The starting design was an antibody Fv directed against a bacterial PRC-barrel domain-containing protein. The target sequence used may represent just one domain of that protein.

Target: MRFCEFQDKEVINACDCCKLGYVVDLIIDECSGCIEAVIVPKCGKFCGLFSDGSEYVIPFKCIKRIGPDIILVEIHEER

Starting design: VH: EVQLVESGGGLVQPGGSLRLSCAASGFDISKYLTDWVRQAPGKGLEWVADVYAKAKFQIYNQRFKGRFTLSVDRSKNTLYLQMNSLRAEDTAVYYCARDITPNDEEGYWGQGTLVTVSS VL: DIQMTQSPSSLSASVGDRVTITCKASQDVYDQLAWYQQKPGKAPKLLIYSADKLHTGVPSRFSGSGSGTDFTLTISSLQPEDFATYYCQQDFGDQITFGQGTKVEIK

The two are predicted to dock like this:
Amino acid sequence: MRFCEFQDKEVINACDCCKLGYVVDLIIDECSGCIEAVIVPKCGKFCGLFSDGSEYVIPFKCIKRIGPDIILVEIHEER
Amino acid sequence: EVQLVESGGGLVQPGGSLRLSCAASGFDISKYLTDWVRQAPGKGLEWVADVYAKAKFQIYNQRFKGRFTLSVDRSKNTLYLQMNSLRAEDTAVYYCARDITPNDEEGYWGQGTLVTVSS
Amino acid sequence: DIQMTQSPSSLSASVGDRVTITCKASQDVYDQLAWYQQKPGKAPKLLIYSADKLHTGVPSRFSGSGSGTDFTLTISSLQPEDFATYYCQQDFGDQITFGQGTKVEIK
Repeated sequence: MRFCEFQDKEVINACDCCKLGYVVDLIIDECSGCIEAVIVPKCGKFCGLFSDGSEYVIPFKCIKRIGPDIILVEIHEER
Repeated sequence: EVQLVESGGGLVQPGGSLRLSCAASGFDISKYLTDWVRQAPGKGLEWVADVYAKAKFQIYNQRFKGRFTLSVDRSKNTLYLQMNSLRAEDTAVYYCARDITPNDEEGYWGQGTLVTVSS
Repeated sequence: DIQMTQSPSSLSASVGDRVTITCKASQDVYDQLAWYQQKPGKAPKLLIYSADKLHTGVPSRFSGSGSGTDFTLTISSLQPEDFATYYCQQDFGDQITFGQGTKVEIK
């Protein structure tokens, strides 16, 4: 799978079915070459109005399924 | 209690169609990743498709070239597998299973329903 | 598709033996590997998920190990009720695939 194909998929959190957005970056372990996390820009407190510039850092282990159009993840947001 | 019950199997001629049902109880089927898996007599397991209906997530085994279609009826809490253009090699027991890729939740399998494709 | 190859295809062992079954993926599947047990006429039963995590209610004589492409299911002391066929399954790719199965016969 090429990174551009990965970026074309919408990330959805299975826990609440919230659409998180699209992958814009990766965190790679330089020693192993393995993907450690994917980066998705966070919608701000007023989701759909503006972004506060923060991002989801989604560990690769939190990816539940990678489909043709959707990446299903499982994350919990602490409050 | 969580339960999955498959139905709709039977004898069908080649080229025919059949709709399998997976009735869920004890949970909302649209909020869980749910799979169809089949097993030909005396053979191994073969994945057919999965769906997470609330997230509009679904994937099909490409070997079937669009002959099979998933749908969910939330009012009946039931997952359907529509099978078209059936062939002899589609003869199998078809299982419905919740989350064959579990993440700390119990996986649940139905008892299976037999589809026989024969002249 | 990611091909899953199990070894051996079948084996015979005595009660109390240590049994190992291997599963090799054609591509890296990280830890996205599960092991299932199936007895004749029954639906499969999950044993191990995420390569090495024991599913609730599964006896501790079962264990899983490995990552990437090479995985092992171990039964530390075979019991009569462990007569079954065992399957590995990967879900890293969009096409879920199973190994061809390993039949374990007692004696």

Heavy-chain residues carry the prefix H:, light-chain residues carry L:, and target residues have no prefix. Numbering runs sequentially along each chain. All structures and binding outcomes described here came from computer models rather than measurements.

The Fv sat across the target strand containing K64 and R65. H:D99 and H:D50, respectively, formed salt bridges with these residues, while the backbones of L:G93 and L:D94 hydrogen-bonded to R65. CDR-H2 covered a largely nonpolar patch, with H:Y52 against A14, C17 and L72, H:A55 against I12, and H:F57 against R65, G67, I70 and L72. In CDR-H3, H:N103 hydrogen-bonded to E74. On the light-chain side, L:Y30 and L:F92 rested on the helical residue F60. Each candidate was made from, and compared with, the best design up to that point, called the parent sequence.

The first candidate combined H:D99N, H:T101G, L:K53N and L:F92H, and was predicted to weaken binding. Neutralizing H:D99 removed its salt bridge to K64. L:H92 still lay against F60, though histidine is a more polar partner than phenylalanine. The other two positions had little or no target contact before or after. Either the lost charge or the more polar ring could have contributed.

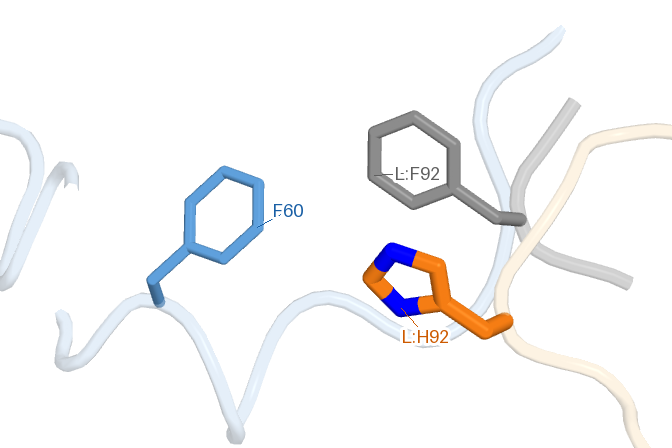
L:F92H beside target F60, with the old side chain in gray, the new one in orange and target residues in blue. In every panel, a dashed line is a polar contact in that particular model; the text goes by what most predictions agree on, which may be fewer bonds.

For H:D50W, H:Y52L, H:K56L and L:F92E, the predicted effect was strongly negative. The complex could not be modeled reliably, so the new contacts were unknown. Tryptophan could not supply the charge that H:D50 had offered R65, and aromatic rings were removed from both the A14 patch and F60. H:K56 had only grazed I70.

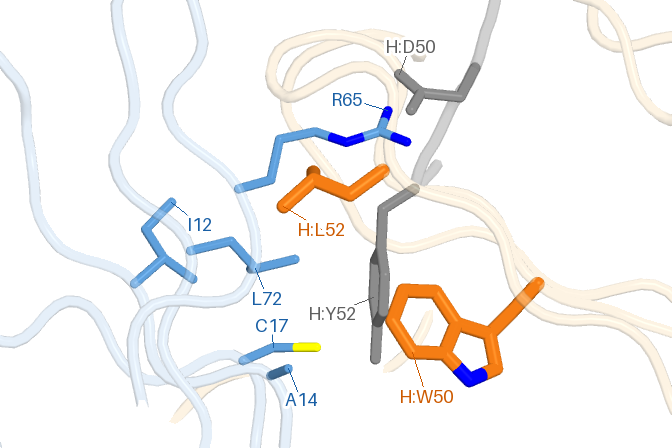
H:Y52L and H:D50W near target I12, A14, C17, R65 and L72.

Pairing H:Y52W with H:N103D was predicted to weaken binding. The tryptophan still covered A14, C17 and L72, but lacked the tyrosine's hydrogen bond to the A14 backbone. In CDR-H3, aspartate lost the asparagine's hydrogen bond to E74, plausibly because two carboxylates repel.

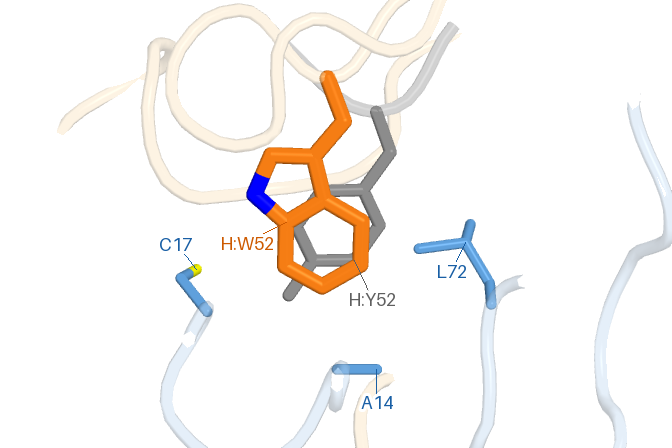
H:Y52W with target A14, C17 and L72.

H:D50N and L:D94V together had a large negative predicted effect. No dependable binding geometry emerged. Both original residues had engaged R65, but L:D94 did so through its backbone, which valine retains. Asparagine preserves the shape of H:D50 without its charge, making the salt bridge a reasonable suspect, although the valine could also have been at fault.

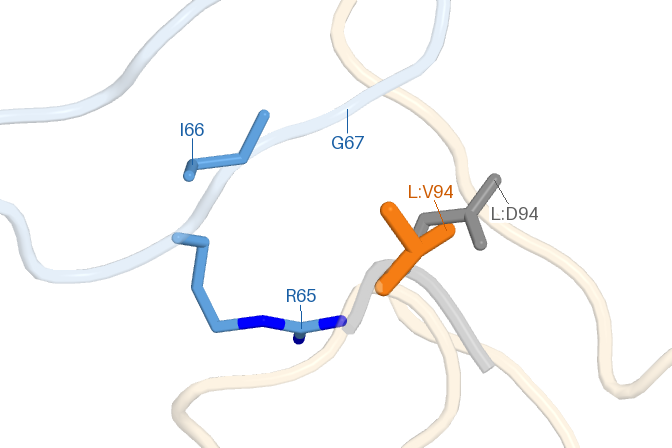
L:D94V near target R65, I66 and G67.

The next candidate carried H:D50S, H:F57R, L:Y30L and L:I96H, and was predicted to weaken binding greatly. Its placement on the target was uncertain. Three of the replaced residues had surrounded R65, and L:Y30 had touched C34 and F60. Removing an acid while introducing an arginine would be expected to make the site less hospitable to the positively charged R65.

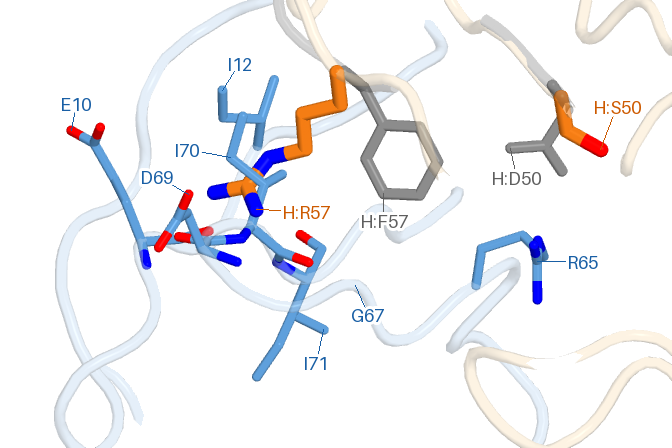
H:F57R and H:D50S, laid onto the parent's pose, near target I12, R65, G67 and I70.

The combination of H:A55V and L:Y30N was predicted to strengthen binding. Valine kept the contact with I12 and also reached C17, as suits a slightly larger nonpolar side chain on a nonpolar surface. L:N30 stayed against C34 and F60 while adding a hydrogen bond to the I35 backbone. Elsewhere, H:N103 now bonded to H76, H:P102 met E74 and H:I59 met R65. The salt bridge from H:D99 to K64 disappeared, suggesting that it was not indispensable. Both mutations entered the parent sequence, their separate contributions unresolved.

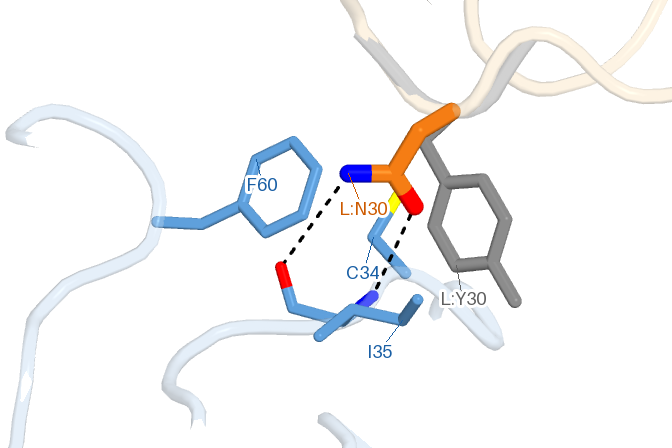
L:Y30N with target C34, I35 and F60, the old binder laid onto the new pose.

With H:Y52F, H:F57D, L:Q32Y and L:D94E, the predicted effect was sharply negative. The model gave no trustworthy arrangement of the complex. H:F57D put a small charged group where a ring had covered I70 and L72, a likely mismatch. The candidate also removed the hydroxyl of H:Y52, enlarged L:Q32 beside F60 and lengthened L:D94 beside G67, so no single cause could be assigned.

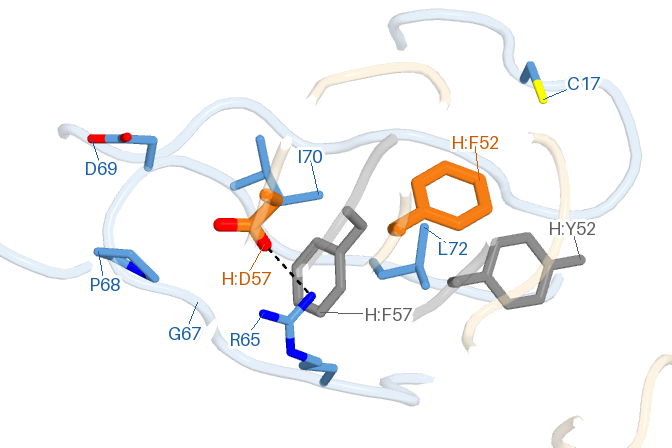
H:F57D and H:Y52F near target C17, R65, G67, I70 and L72.

H:L33G, H:F57W, L:F92V and L:D94E were jointly predicted to weaken binding severely. Again the Fv could not be positioned with confidence. Glycine removed a side chain that had supported R65, and valine shortened one that had spanned F60 and I66. Tryptophan kept H:57 aromatic but may have been too bulky there.

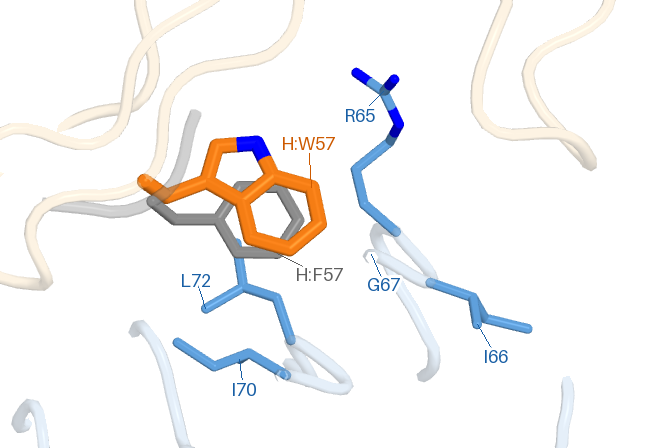
H:F57W near target R65, I66, G67, I70 and L72.

A candidate bearing H:K54W, H:P102Y, L:Q32S and L:F92V had a negative predicted effect. The Fv shifted on the target. The smaller L:S32 and L:V92 both lost F60, and H:Y102 only brushed C15 and E74, whereas proline had rested against C62, K64 and E74. H:W54 stayed on C17, with a hydrogen bond to that residue's backbone in place of one to C15. The H:D99 salt bridge returned, but apparently could not offset the lost packing.

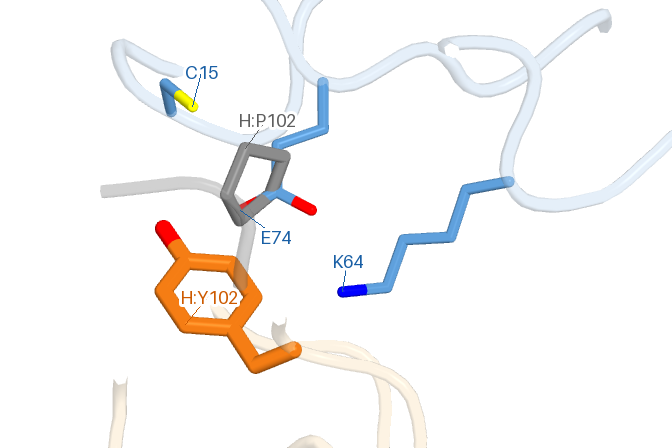
H:P102Y with target C15, K64 and E74, the old binder laid onto the new pose.

The light-chain mutations L:N30S, L:D91E, L:F92W and L:D94N were predicted to weaken binding substantially. With no reliable model of the complex, the reasons remained tentative. Serine might have been too short to bond to I35, and tryptophan too large for the space by F60 and I66. L:D91 had only skimmed K64 and R65, while the bond from L:D94 to R65 had used its backbone.

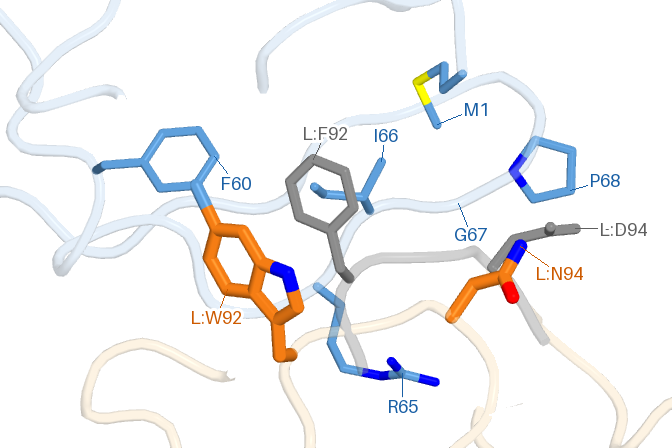
L:D94N and L:F92W near target M1, F60, R65, I66, G67 and P68.

For H:Y52F, H:N103S, L:D91H and L:D94E, the predicted effect was positive. The longer L:E94 formed a salt bridge with K9 and lay against G67 and P68, while keeping its backbone bond to R65. H:F52 covered A14, C17 and L72 without the tyrosine's hydrogen bond. H:S103 bonded to E74 where asparagine had bonded to H76, and L:H91 remained only lightly in touch with K64 and R65. The H:D99 salt bridge re-formed, and H:T101 and L:Q32 gained hydrogen bonds to the backbones of K64 and F60, respectively.

All four mutations were carried into the parent sequence. H:Y52F and L:D94E had both appeared in candidates with much weaker predicted binding, which shows why a mutation cannot be judged solely by the fate of its group.

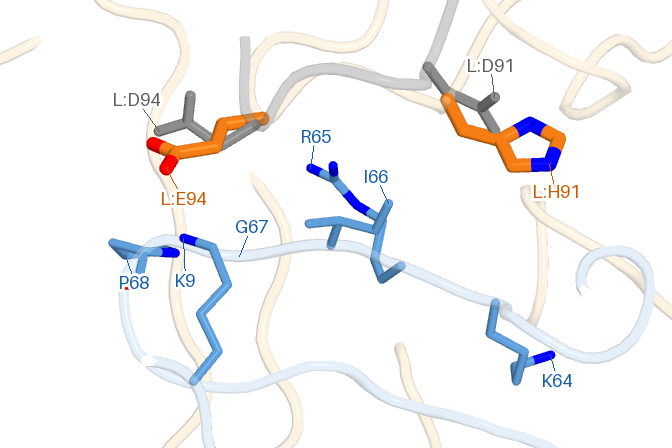
L:D94E and L:D91H with target K9, K64, R65, G67 and P68.

H:D50N, H:V55L, L:N30H and L:G93N were together predicted to weaken binding markedly. H:N50 lost the salt bridge and scarcely reached R65. L:H30 stayed near I35 and F60 but no longer bonded to the I35 backbone. H:L55 and L:N93 kept their predecessors' contacts, although H:F57 lost L72 and L:F92 lost M1 and I66. This result added to the indirect evidence that R65 needed an acidic partner at H:50.

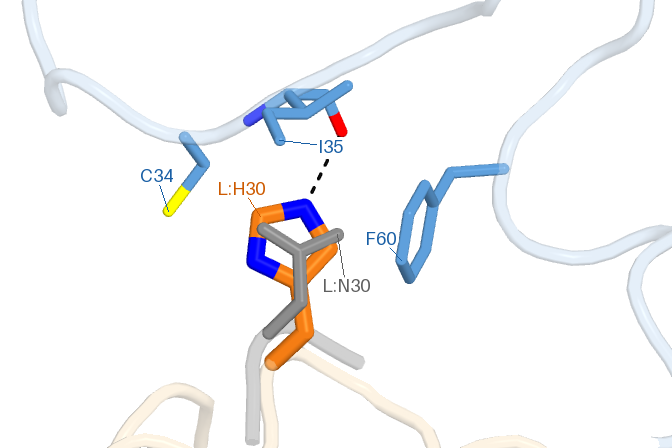
L:N30H with target C34, I35 and F60.

Combining H:G107A with the reversion L:H91D gave a negative predicted effect. Direct contacts did not explain it, since H:107 made no lasting contact and L:91 was marginal with either side chain. The hydrogen bonds from H:T101 to K64 and from H:S103 to E74 were lost, while the H:I100 backbone gained one to K64. An indirect rearrangement of CDR-H3 was therefore a possible cause.

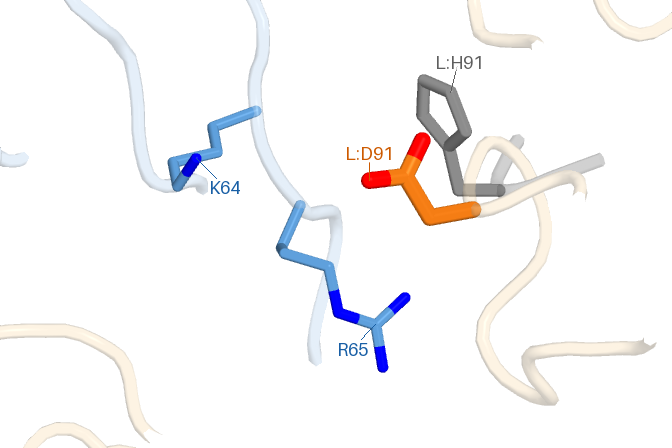
L:H91D near target K64 and R65.

The neighboring mutations H:P102L and H:S103T were predicted to weaken binding considerably. Leucine packed against A14, K64 and E74, where proline had made no stable contact in this parent. Threonine, however, lost the serine's hydrogen bond to E74, and both H:D99 and H:T101 lost their bonds to K64. Proline may have been holding the loop in a useful shape, for which extra packing did not compensate.

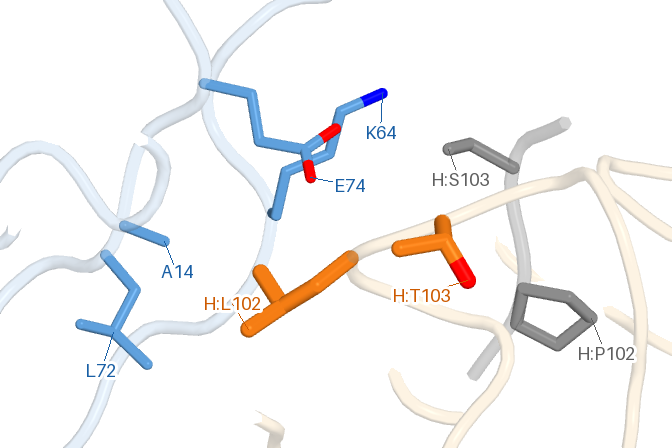
H:P102L and H:S103T with target A14, K64, L72 and E74, the old binder laid onto the new pose.

The predicted effect of H:F57L, H:D104I, L:Q32N and L:F92H was strongly negative. Leucine kept R65 and L72 but no longer covered G67 or I70. L:N32 lost F60, and L:H92 retained only a trace of the phenylalanine's packing against M1, F60 and I66. H:D99 and H:T101 also let go of K64. H:D104I removed a negative charge near E74, but any relief of repulsion was apparently outweighed.

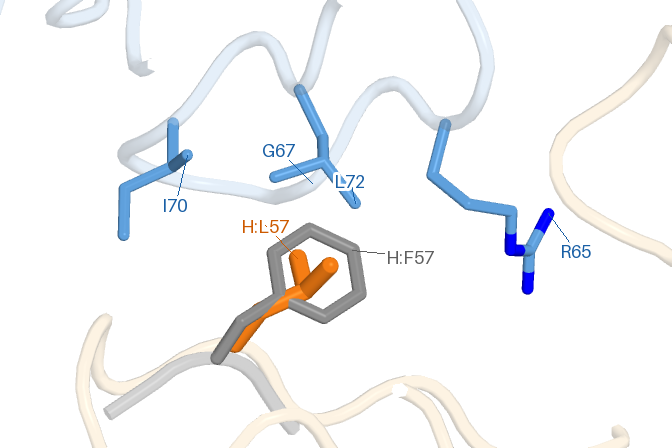
H:F57L with target R65, G67, I70 and L72.

H:E105P with L:Q32N was predicted to weaken binding. Proline removed another acid near E74 and made no lasting contact itself. Asparagine, one methylene shorter than glutamine, again lost the packing and hydrogen bond at F60, suggesting that reach mattered at L:32. Hydrogen bonds from L:N30, H:T101 and H:S103 also disappeared, and the proline could have contributed by altering CDR-H3.

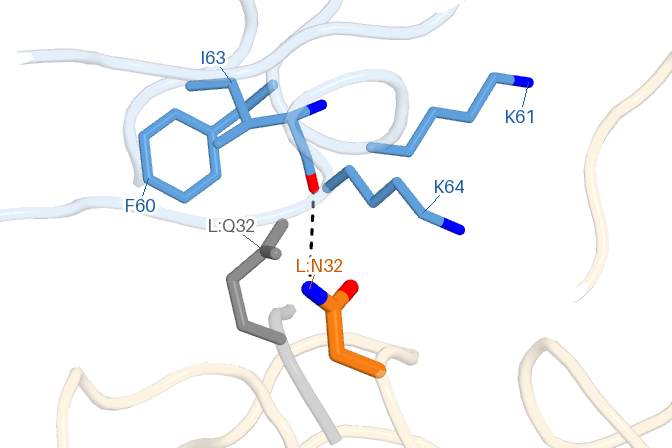
L:Q32N with target F60, K61, I63 and K64.

For H:V55I and H:I59L, the predicted effect was essentially neutral. H:I55 added I70 to the contacts with I12 and C17, H:L59 stayed against P68, and H:F57 lost L72. These conservative exchanges seemed to redistribute packing without improving it, and the parent sequence was retained.

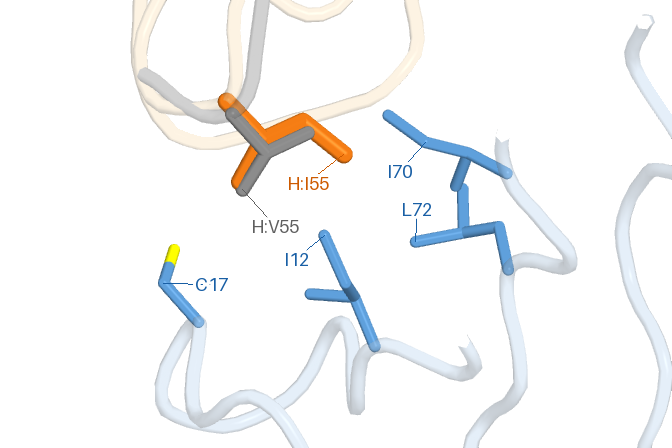
H:V55I with target I12, C17, I70 and L72.

The best design overall thus carried H:Y52F, H:A55V, H:N103S, L:Y30N, L:D91H and L:D94E. Its interface was modeled with confidence, and it was predicted to bind far more strongly than the starting design.

Final design: VH: EVQLVESGGGLVQPGGSLRLSCAASGFDISKYLTDWVRQAPGKGLEWVADVFAKVKFQIYNQRFKGRFTLSVDRSKNTLYLQMNSLRAEDTAVYYCARDITPSDEEGYWGQGTLVTVSS VL: DIQMTQSPSSLSASVGDRVTITCKASQDVNDQLAWYQQKPGKAPKLLIYSADKLHTGVPSRFSGSGSGTDFTLTISSLQPEDFATYYCQQHFGEQITFGQGTKVEIK

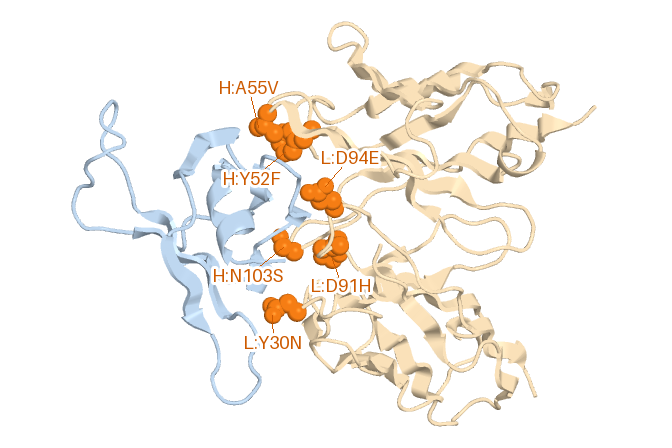
The final complex, with the target in pale blue, the binder in pale orange and side chains that differ from the start as orange spheres.

Because mutations were always tested in groups, the preferences at individual positions remained inferences. At the center of the interface, the predictions favored aspartate at H:50 facing R65, supported by packing from H:L33 and L:I96 and by backbone bonds from CDR-L3. Glutamate at L:94 extended this network to K9. The nonpolar patch of I12, A14, C17, I70 and L72 suited phenylalanines at H:52 and H:57, with valine or isoleucine at H:55. Around F60, the favored set was phenylalanine at L:92, glutamine at L:32 and an asparagine at L:30 able to bond to the I35 backbone. Near K64 and E74, the predictions favored keeping H:P102 with a small hydrogen-bond donor at H:103, along with histidine at L:91.

They argued most consistently against removing the charge at H:50, replacing H:F57 or L:F92, and shortening L:Q32. An acid at H:103 facing E74 and substitutions for H:P102 also appeared only in candidates with weaker predicted binding.